# Editing a nanobody against gamma-glutamylcyclotransferase

The target was gamma-glutamylcyclotransferase from unclassified Zobellviridae.

Target sequence: MHKLIAVYGSLREGLHNHCVLNGAEKVGNTIIKGWDMFSLGGFPYVLKGEGDVVIEVYKVDNSDTLEDLDCLEGYPTFYDRVDDLDTEFGKASMYFMHNHYTVGNPAVESGDWFDYTTNGGR

Starting nanobody, numbered sequentially rather than by an antibody scheme: EVQLLESGGGLVQPGGSLRLSCAASGRTDGIYIVGWFRQAPGKGREFVATIDVANGGTYYGDSVKGRFTISRDNSKNTAYLQMNSLRAEDTAVYYCAALAADVTSSGIEGLRTYWGQGTQVTVSS

Folding the sequences together gives this model.
């Protein structure tokens, strides 16, 4: 009765929306392949691609928290969700943007939003 | 929060043109993306076009590429959809949508989608 949630943006530990996870257990950190990260300025998004993205994985077993995550991420209109992302911790859900809703934003080449926002980007 | 108001719909002959407007009001400084979607009777929502507010980048659905142009007037917080070479299959209610940052009463900053009320476009001889 839990879902693994992969987060790469403002929900990460130490960033301003982390509290929305409502104390969910952090399972670990890892890097996923096959995704490219970009910046909207205040928020990141990822597209299917060839890059690496730094994620944190959380075990969420509260339906209210899952609803809050959907709301926070602008799902399902501009952001979508993959529910079968393979991670070393198991299948996880992750929010991403459809590529036909935005173009031309700066790449976050490292795939690491924490580093990008705390170290001035790259 | 953001309010979106569409205008410019109407009845037009095949091959004709219309220009739709989407005026944004409220907390417009957090808008990232403005887009147009359409819904014909008995069908689901179809993506038409988007414009990125910060960099002006645009993207179009395959069925409208080359015929429709999205643009934005930054000073008026208004996006436009120029629709040329209209066909019967373009008949639909056209909705403006915006992806914007907003803060809940509890202080959580998130991305929200705002929708206009829709404007009817009818292409008929």
């Amino acid at each position: 009765m839990h879902k693994l949630i992969a987060v790469y943006g403002s929900l990460r530990e130490g960033l301003h929306n982390h509290c929305v996870l409502n104390g969910a257990e952090k399972v670990g950190n890892t890097i996923i392949k096959g995704w490219d990260m970009f910046s909207l300025g205040g928020f990141p998004y990822v597209l299917k691609g060839e890059g690496d993205v730094v994620i944190e994985v959380y075990k969420v077993d509260n339906s209210d928290t899952l609803e809050d995550l959907d709301c926070l991420e602008g799902y399902p209109t501009f952001y979508d969700r993959v529910d079968d992302l393979d991670t070393e911790f198991g299948k996880a859900s992750m929010y991403f943007m459809h590529n036909h809703y935005t173009v031309g934003n700066p790449a976050v080449e490292s795939g690491d939003w924490f580093d990008y926002t705390t170290n001035g980007g790259r | 929060e953001v309010q979106l108001l569409e205008s410019g719909g109407g009845l037009v002959q095949p091959g004709g043109s219309l220009r739709l407007s989407c005026a944004a009001s409220g907390r417009t400084d957090g808008i990232y993306i403005v887009g147009w979607f359409r819904q014909a009777p008995g069908k689901g929502r179809e993506f038409v076009a988007t414009i990125d507010v910060a960099n002006g980048g645009t993207y179009y659905g395959d069925s409208v590429k080359g015929r429709f142009t999205i643009s934005r007037d930054n000073s008026k917080n208004t996006a436009y959809l120029q629709m040329n070479s209209l066909r019967a299959e373009d008949t639909a209610v056209y909705y403006c949508a915006a992806l914007a940052a907003d803060v809940t009463s509890s202080g959580i900053e998130g991305l929200r989608t705002y929708w206009g009320q829709g404007t009817q476009v009818t292409v008929s001889s």

All structures and outcomes described here were computed predictions, and none was tested by experiment.

Trial 1. The edit I108A shortened a side chain in the binder's CDR3 loop that had rested against Val20, in a target helix. The variant ranked about level with the starting design, which remained the running best. Ala108 only grazed the target's Asn17 and Val20, while the binder's Arg112 picked up a contact with the target's Cys71. Either the isoleucine had contributed little, or the new contact made up for it.

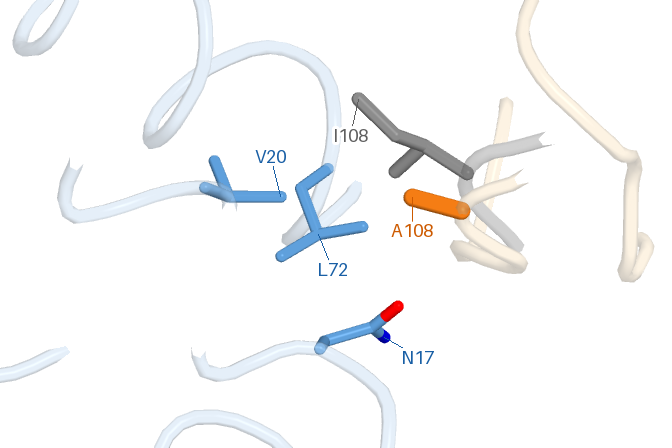
The I108A edit beside target residues Asn17, Val20 and Leu72, with the old side chain in gray, the new one in orange and the target's residues in blue. In every panel, a dashed line is a polar contact in that particular model; the text goes by what most predictions agree on, which may be fewer bonds.

Trial 2. I108L replaced the same isoleucine, next to the target's Val20, with its differently branched isomer. This was predicted to make no real difference and was not kept. Leu108 lay against the target's Cys19 instead, and the binder's Phe37 and Phe47 lost contact with the target's Phe78 and His100, respectively. Together with the alanine result, this suggested that position 108 did not demand a precise shape.

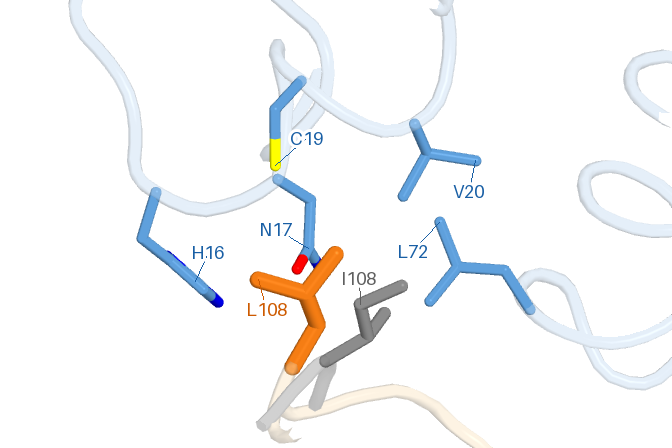
The I108L edit with target residues His16, Asn17, Cys19, Val20 and Leu72.

Trial 3. T113D put an acidic side chain in CDR3, where threonine had touched the target's loop residues Thr77 and Phe78. The design ranked better and became the running best. Asp113 sat against the target's Gly74 and Thr77 and hydrogen-bonded to both the backbone and the side chain of Thr77. The binder's Trp115 also gained a hydrogen bond to Thr77, while several packing contacts elsewhere came or went. A carboxylate can accept hydrogen bonds from a backbone amide and a hydroxyl at once, which probably suited this loop.

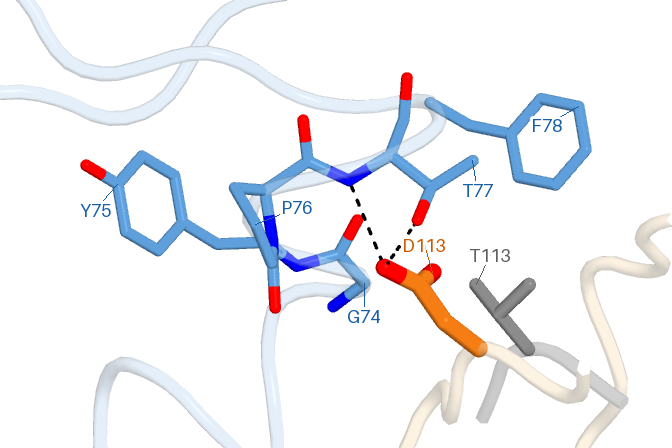
The T113D edit alongside the target's stretch from Gly74 to Phe78.

Trial 4. In CDR2, G57I added a branched hydrophobic side chain where glycine had scarcely reached the target's Val103. The edit was expected to hurt and was dropped. Ile57 did settle against Val103, but among other shifts the binder's Asn55 lost its hydrogen bond to the backbone of the target's Gly104. Glycine allows backbone shapes that isoleucine resists, so the extra contact may have come at the cost of a disturbed loop.

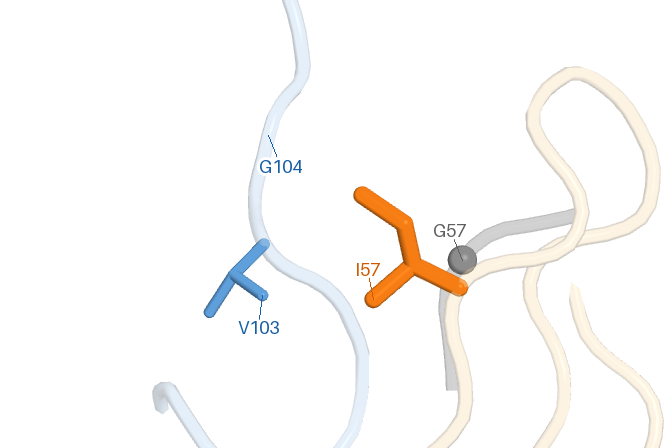
The G57I edit near target residues Val103 and Gly104.

Trial 5. D52T removed a negative charge from CDR2, where aspartate had leaned on the target's Thr102 and hydrogen-bonded to it and to Asn105. Predicted to be helpful, the edit joined T113D in the running best. Thr52 kept the bond to Thr102 and exchanged the one to Asn105 for a bond to the backbone of the target's Val103. The binder's Phe37 regained contact with the target's Tyr101, though Ile108 in CDR3 left the target's Leu72. A neutral hydroxyl costs less to bury than a carboxylate, which may explain the gain.

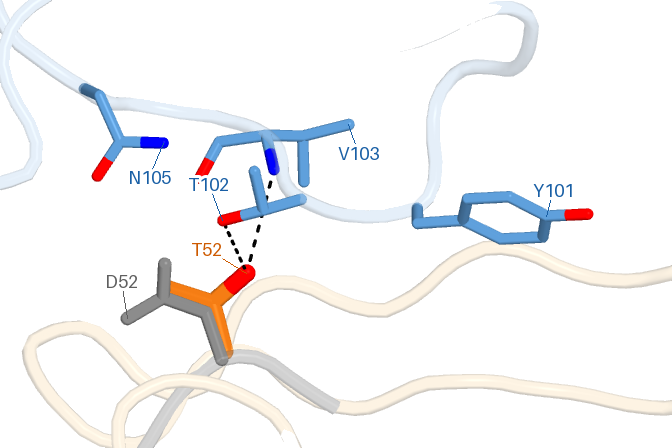
The D52T edit with target residues Tyr101, Thr102, Val103 and Asn105.

Trial 6. L111F introduced an aromatic ring in CDR3. The leucine had nestled against the target's Phe43 and Tyr79, while its backbone hydrogen-bonded to the target's backbone at Leu72 and Gly74. The variant ranked far worse and was discarded. It could not be placed reliably on the target, so there were no new contacts to read. Plausibly, the ring was too large to fit while those backbone bonds held the chains close together.

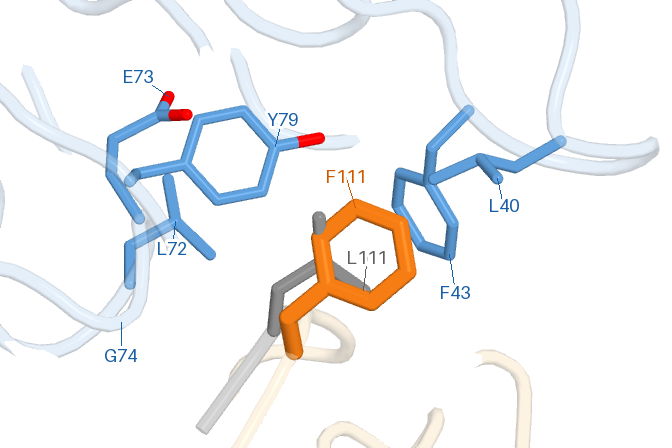
The L111F edit among target residues Phe43, Leu72, Gly74 and Tyr79.

Trial 7. I33G and L99D were made together. Ile33 in CDR1 had touched the target's Phe78, Tyr101 and Thr102, and Leu99 in CDR3 had touched its Phe78 and Tyr79. The pair was predicted to be very harmful, and neither edit was retained. No dependable binding arrangement emerged. Removing one hydrophobic side chain and swapping another for a charge probably left this aromatic patch poorly matched, although the blame could not be divided between the edits.

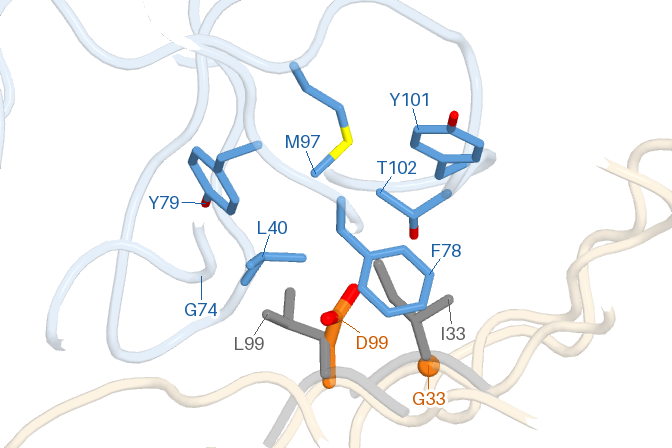
The I33G and L99D variant laid onto the earlier design's pose, with target residues including Phe78, Tyr79, Tyr101 and Thr102.

Trial 8. Y32W enlarged a CDR1 aromatic residue that had lain against the target's Leu40 and Phe43. This was expected to hurt greatly, so tyrosine stayed. The variant's position on the target was too uncertain to interpret. Tryptophan's double ring may not have fitted the space that tyrosine occupied, but no contacts were available to confirm that.

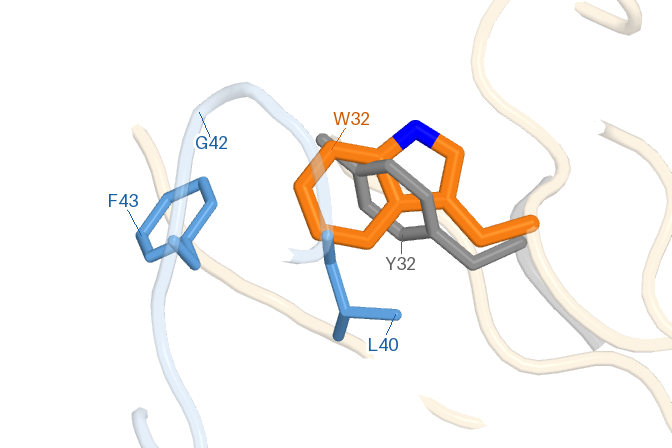
The Y32W edit beside target residues Leu40, Gly42 and Phe43.

Trial 9. L111N put a polar amide of roughly similar shape in place of the CDR3 leucine that touched the target's Phe43 and Tyr79. It ranked worse than the running best and was set aside. Asn111 preserved the backbone hydrogen bonds and the Phe43 contact but no longer reached Tyr79. Elsewhere, the binder's Tyr59 gained a hydrogen bond to the target's His100. Backbone pairing was apparently only part of this position's job, with the target's rings favoring a nonpolar neighbor.

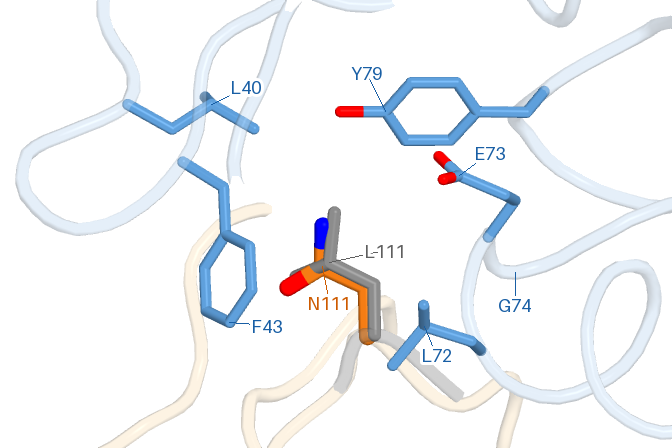
The L111N edit with target residues Phe43, Leu72, Gly74 and Tyr79.

Trial 10. A98R and L111V changed CDR3 in two places. Ala98 had only brushed the target's Phe78, whereas Leu111 had sat against its Phe43 and Tyr79. The combination ranked far worse and was not carried forward. It gave no trustworthy model of the complex. A long, charged arginine may have crowded its surroundings, or valine may have been too short for the site, but neither edit was tried alone.

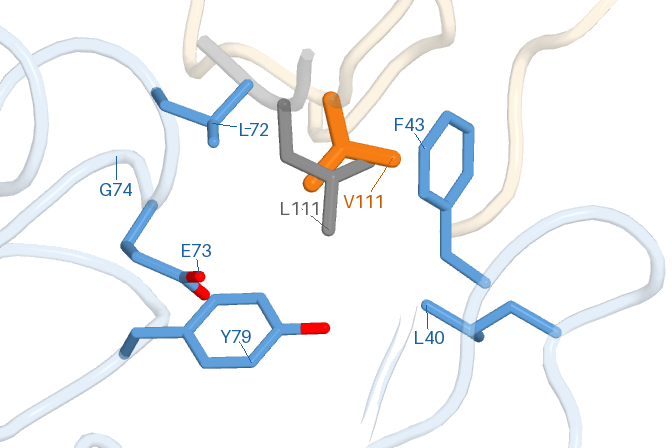
The L111V edit amid target residues Phe43, Leu72, Gly74 and Tyr79.

Trial 11. L111I moved the branch point of the binder's leucine beside the target's Phe43 and Tyr79. The edit was predicted to be harmless but no improvement, so the running best kept leucine. Ile111 touched both rings and retained the backbone bonds to the target's Leu72 and Gly74. Set beside the other substitutions here, this suggested that size and hydrophobicity mattered more than the exact branching.

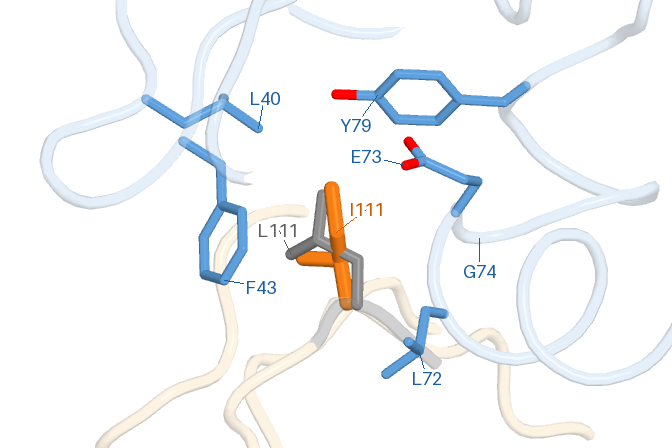
The L111I edit next to target residues Phe43, Leu72, Gly74 and Tyr79.

Trial 12. A101V and G110A each added a little bulk to CDR3. The binder's Ala101 had made only glancing contact with the target's Phe43, as had Gly110 with the target's Asn17, Phe43 and Leu72. Together the edits were expected to help, and both entered the running best. Val101 now pressed against Phe43 and Ala110 against Leu72, while the binder's Glu109 gained contact with the target's His16. The added carbons probably filled small gaps beside hydrophobic residues, though neither edit could be credited separately.

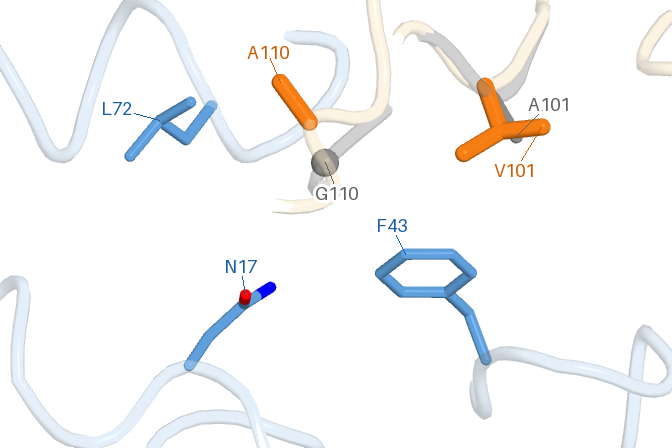
The A101V and G110A edits with target residues Asn17, Phe43 and Leu72.

Trial 13. L111F was made on the updated running best, whose leucine still met the target's Phe43 and Tyr79. As before, it was predicted to be very harmful and was rejected. Again the binder could not be positioned with confidence. The neighboring edits had apparently not made room for a ring.

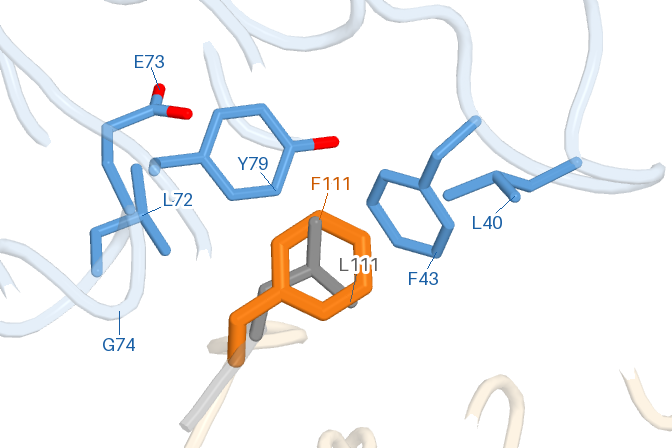
The L111F edit with target residues including Leu40, Phe43, Leu72 and Tyr79.

Trial 14. I33L exchanged isomers in CDR1, where isoleucine had contacted the target's Phe78, Tyr101 and Thr102. The design ranked far worse, and isoleucine was retained. Leu33 kept Phe78 and reached the target's Met97 but lost Tyr101 and Thr102. The binder's Thr52 also lost its bond to the backbone of the target's Val103, although Leu99 in CDR3 gained contact with the target's Tyr79. Unlike position 111, this site seemed to depend on branching close to the backbone, perhaps to fit against the target loop that CDR2 also held.

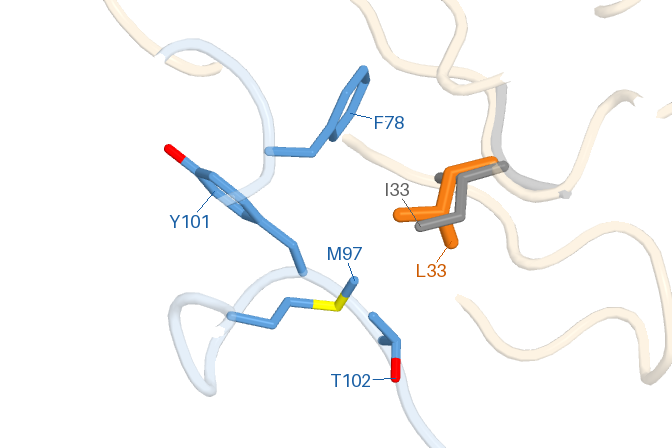
The I33L edit among target residues Phe78, Met97, Tyr101 and Thr102.

Trial 15. G107L added a hydrophobic side chain at a CDR3 glycine that had no consistent contact with the target. The edit was expected to hurt and was left out. Leu107 found no lasting partner either. The binder's Ile108 gained contact with the target's Cys19, and its framework residue Phe37 lost the target's Tyr101. These shifts did not clearly explain the result, though the loop may have needed glycine's flexibility.

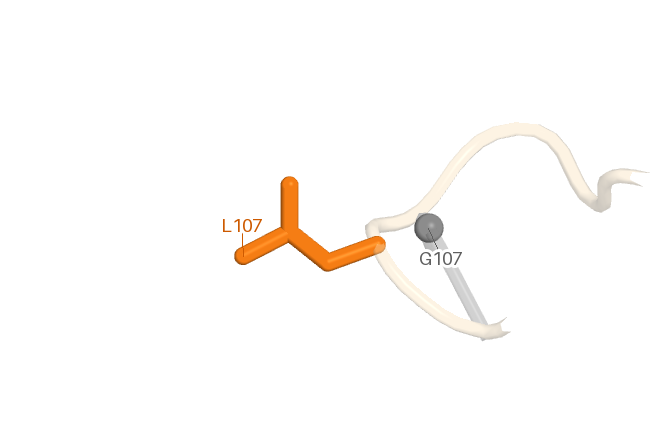
The G107L edit, with no target residue near enough to be drawn.

Trial 16. D113K reversed the charge of the CDR3 aspartate that had hydrogen-bonded to the backbone and side chain of the target's Thr77. It ranked far worse, leaving the running best unchanged. The prediction offered no reliable placement for this variant. Lysine is much longer, and its charged amine cannot accept hydrogen bonds, so it probably could reproduce neither aspartate's bonds nor the original threonine's compact fit.

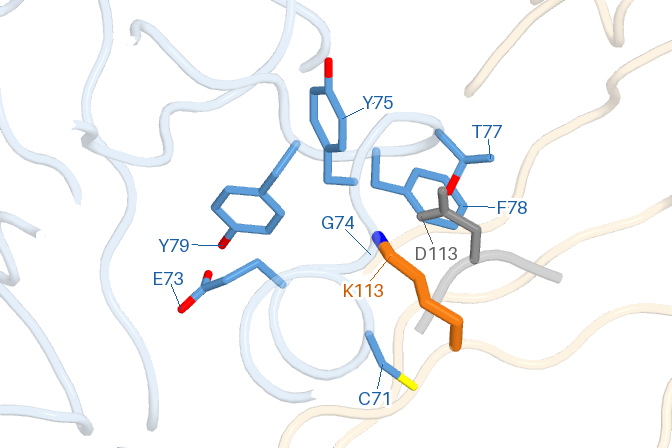
The D113K edit near target residues including Glu73, Gly74, Thr77 and Phe78.

The overall best design came from trial 12 and carried D52T, A101V, G110A and T113D. It ranked far better than the starting nanobody, and its interface was predicted with moderate confidence.

Final sequence: EVQLLESGGGLVQPGGSLRLSCAASGRTDGIYIVGWFRQAPGKGREFVATITVANGGTYYGDSVKGRFTISRDNSKNTAYLQMNSLRAEDTAVYYCAALAVDVTSSGIEALRDYWGQGTQVTVSS

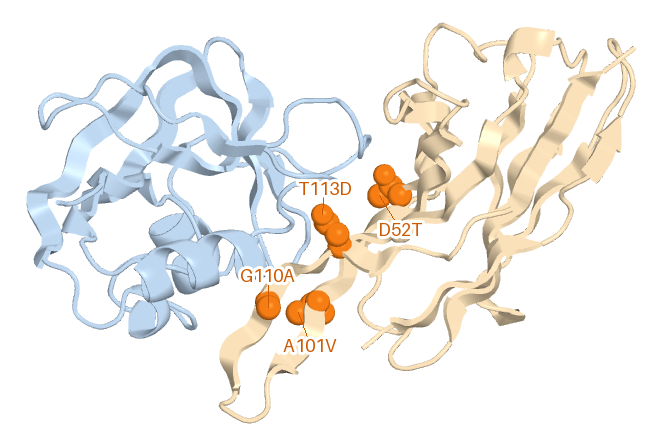
The whole final complex, with the target in pale blue, the binder in pale orange and the side chains that differ from the start as orange spheres.

Against this target, the predictions favored closely fitted hydrophobic side chains over its aromatic residues. Around the target's Phe43, Leu72 and Tyr79, that meant leucine or isoleucine at binder position 111, with its backbone paired to the target's, supported by Tyr32 and the Val101 and Ala110 pair. The target's Phe78 and Tyr101 were covered by the binder's Ile33, Ala97 and Leu99, along with framework residues Phe37 and Phe47.

Along the target's loops, the predictions favored short hydrogen-bonding side chains. Aspartate at binder position 113, assisted by Trp115, held the target's Thr77. Threonine at binder position 52, flanked by Thr50 and Asn55, engaged the target's stretch from Tyr101 to Gly104.

Binder position 108 tolerated both alanine and leucine. The predictions argued against a larger ring at 32, leucine at 33, phenylalanine or asparagine at 111, lysine at 113, and bulky replacements for Gly57 or Gly107. They also disfavored I33G with L99D and A98R with L111V, each judged only as a pair.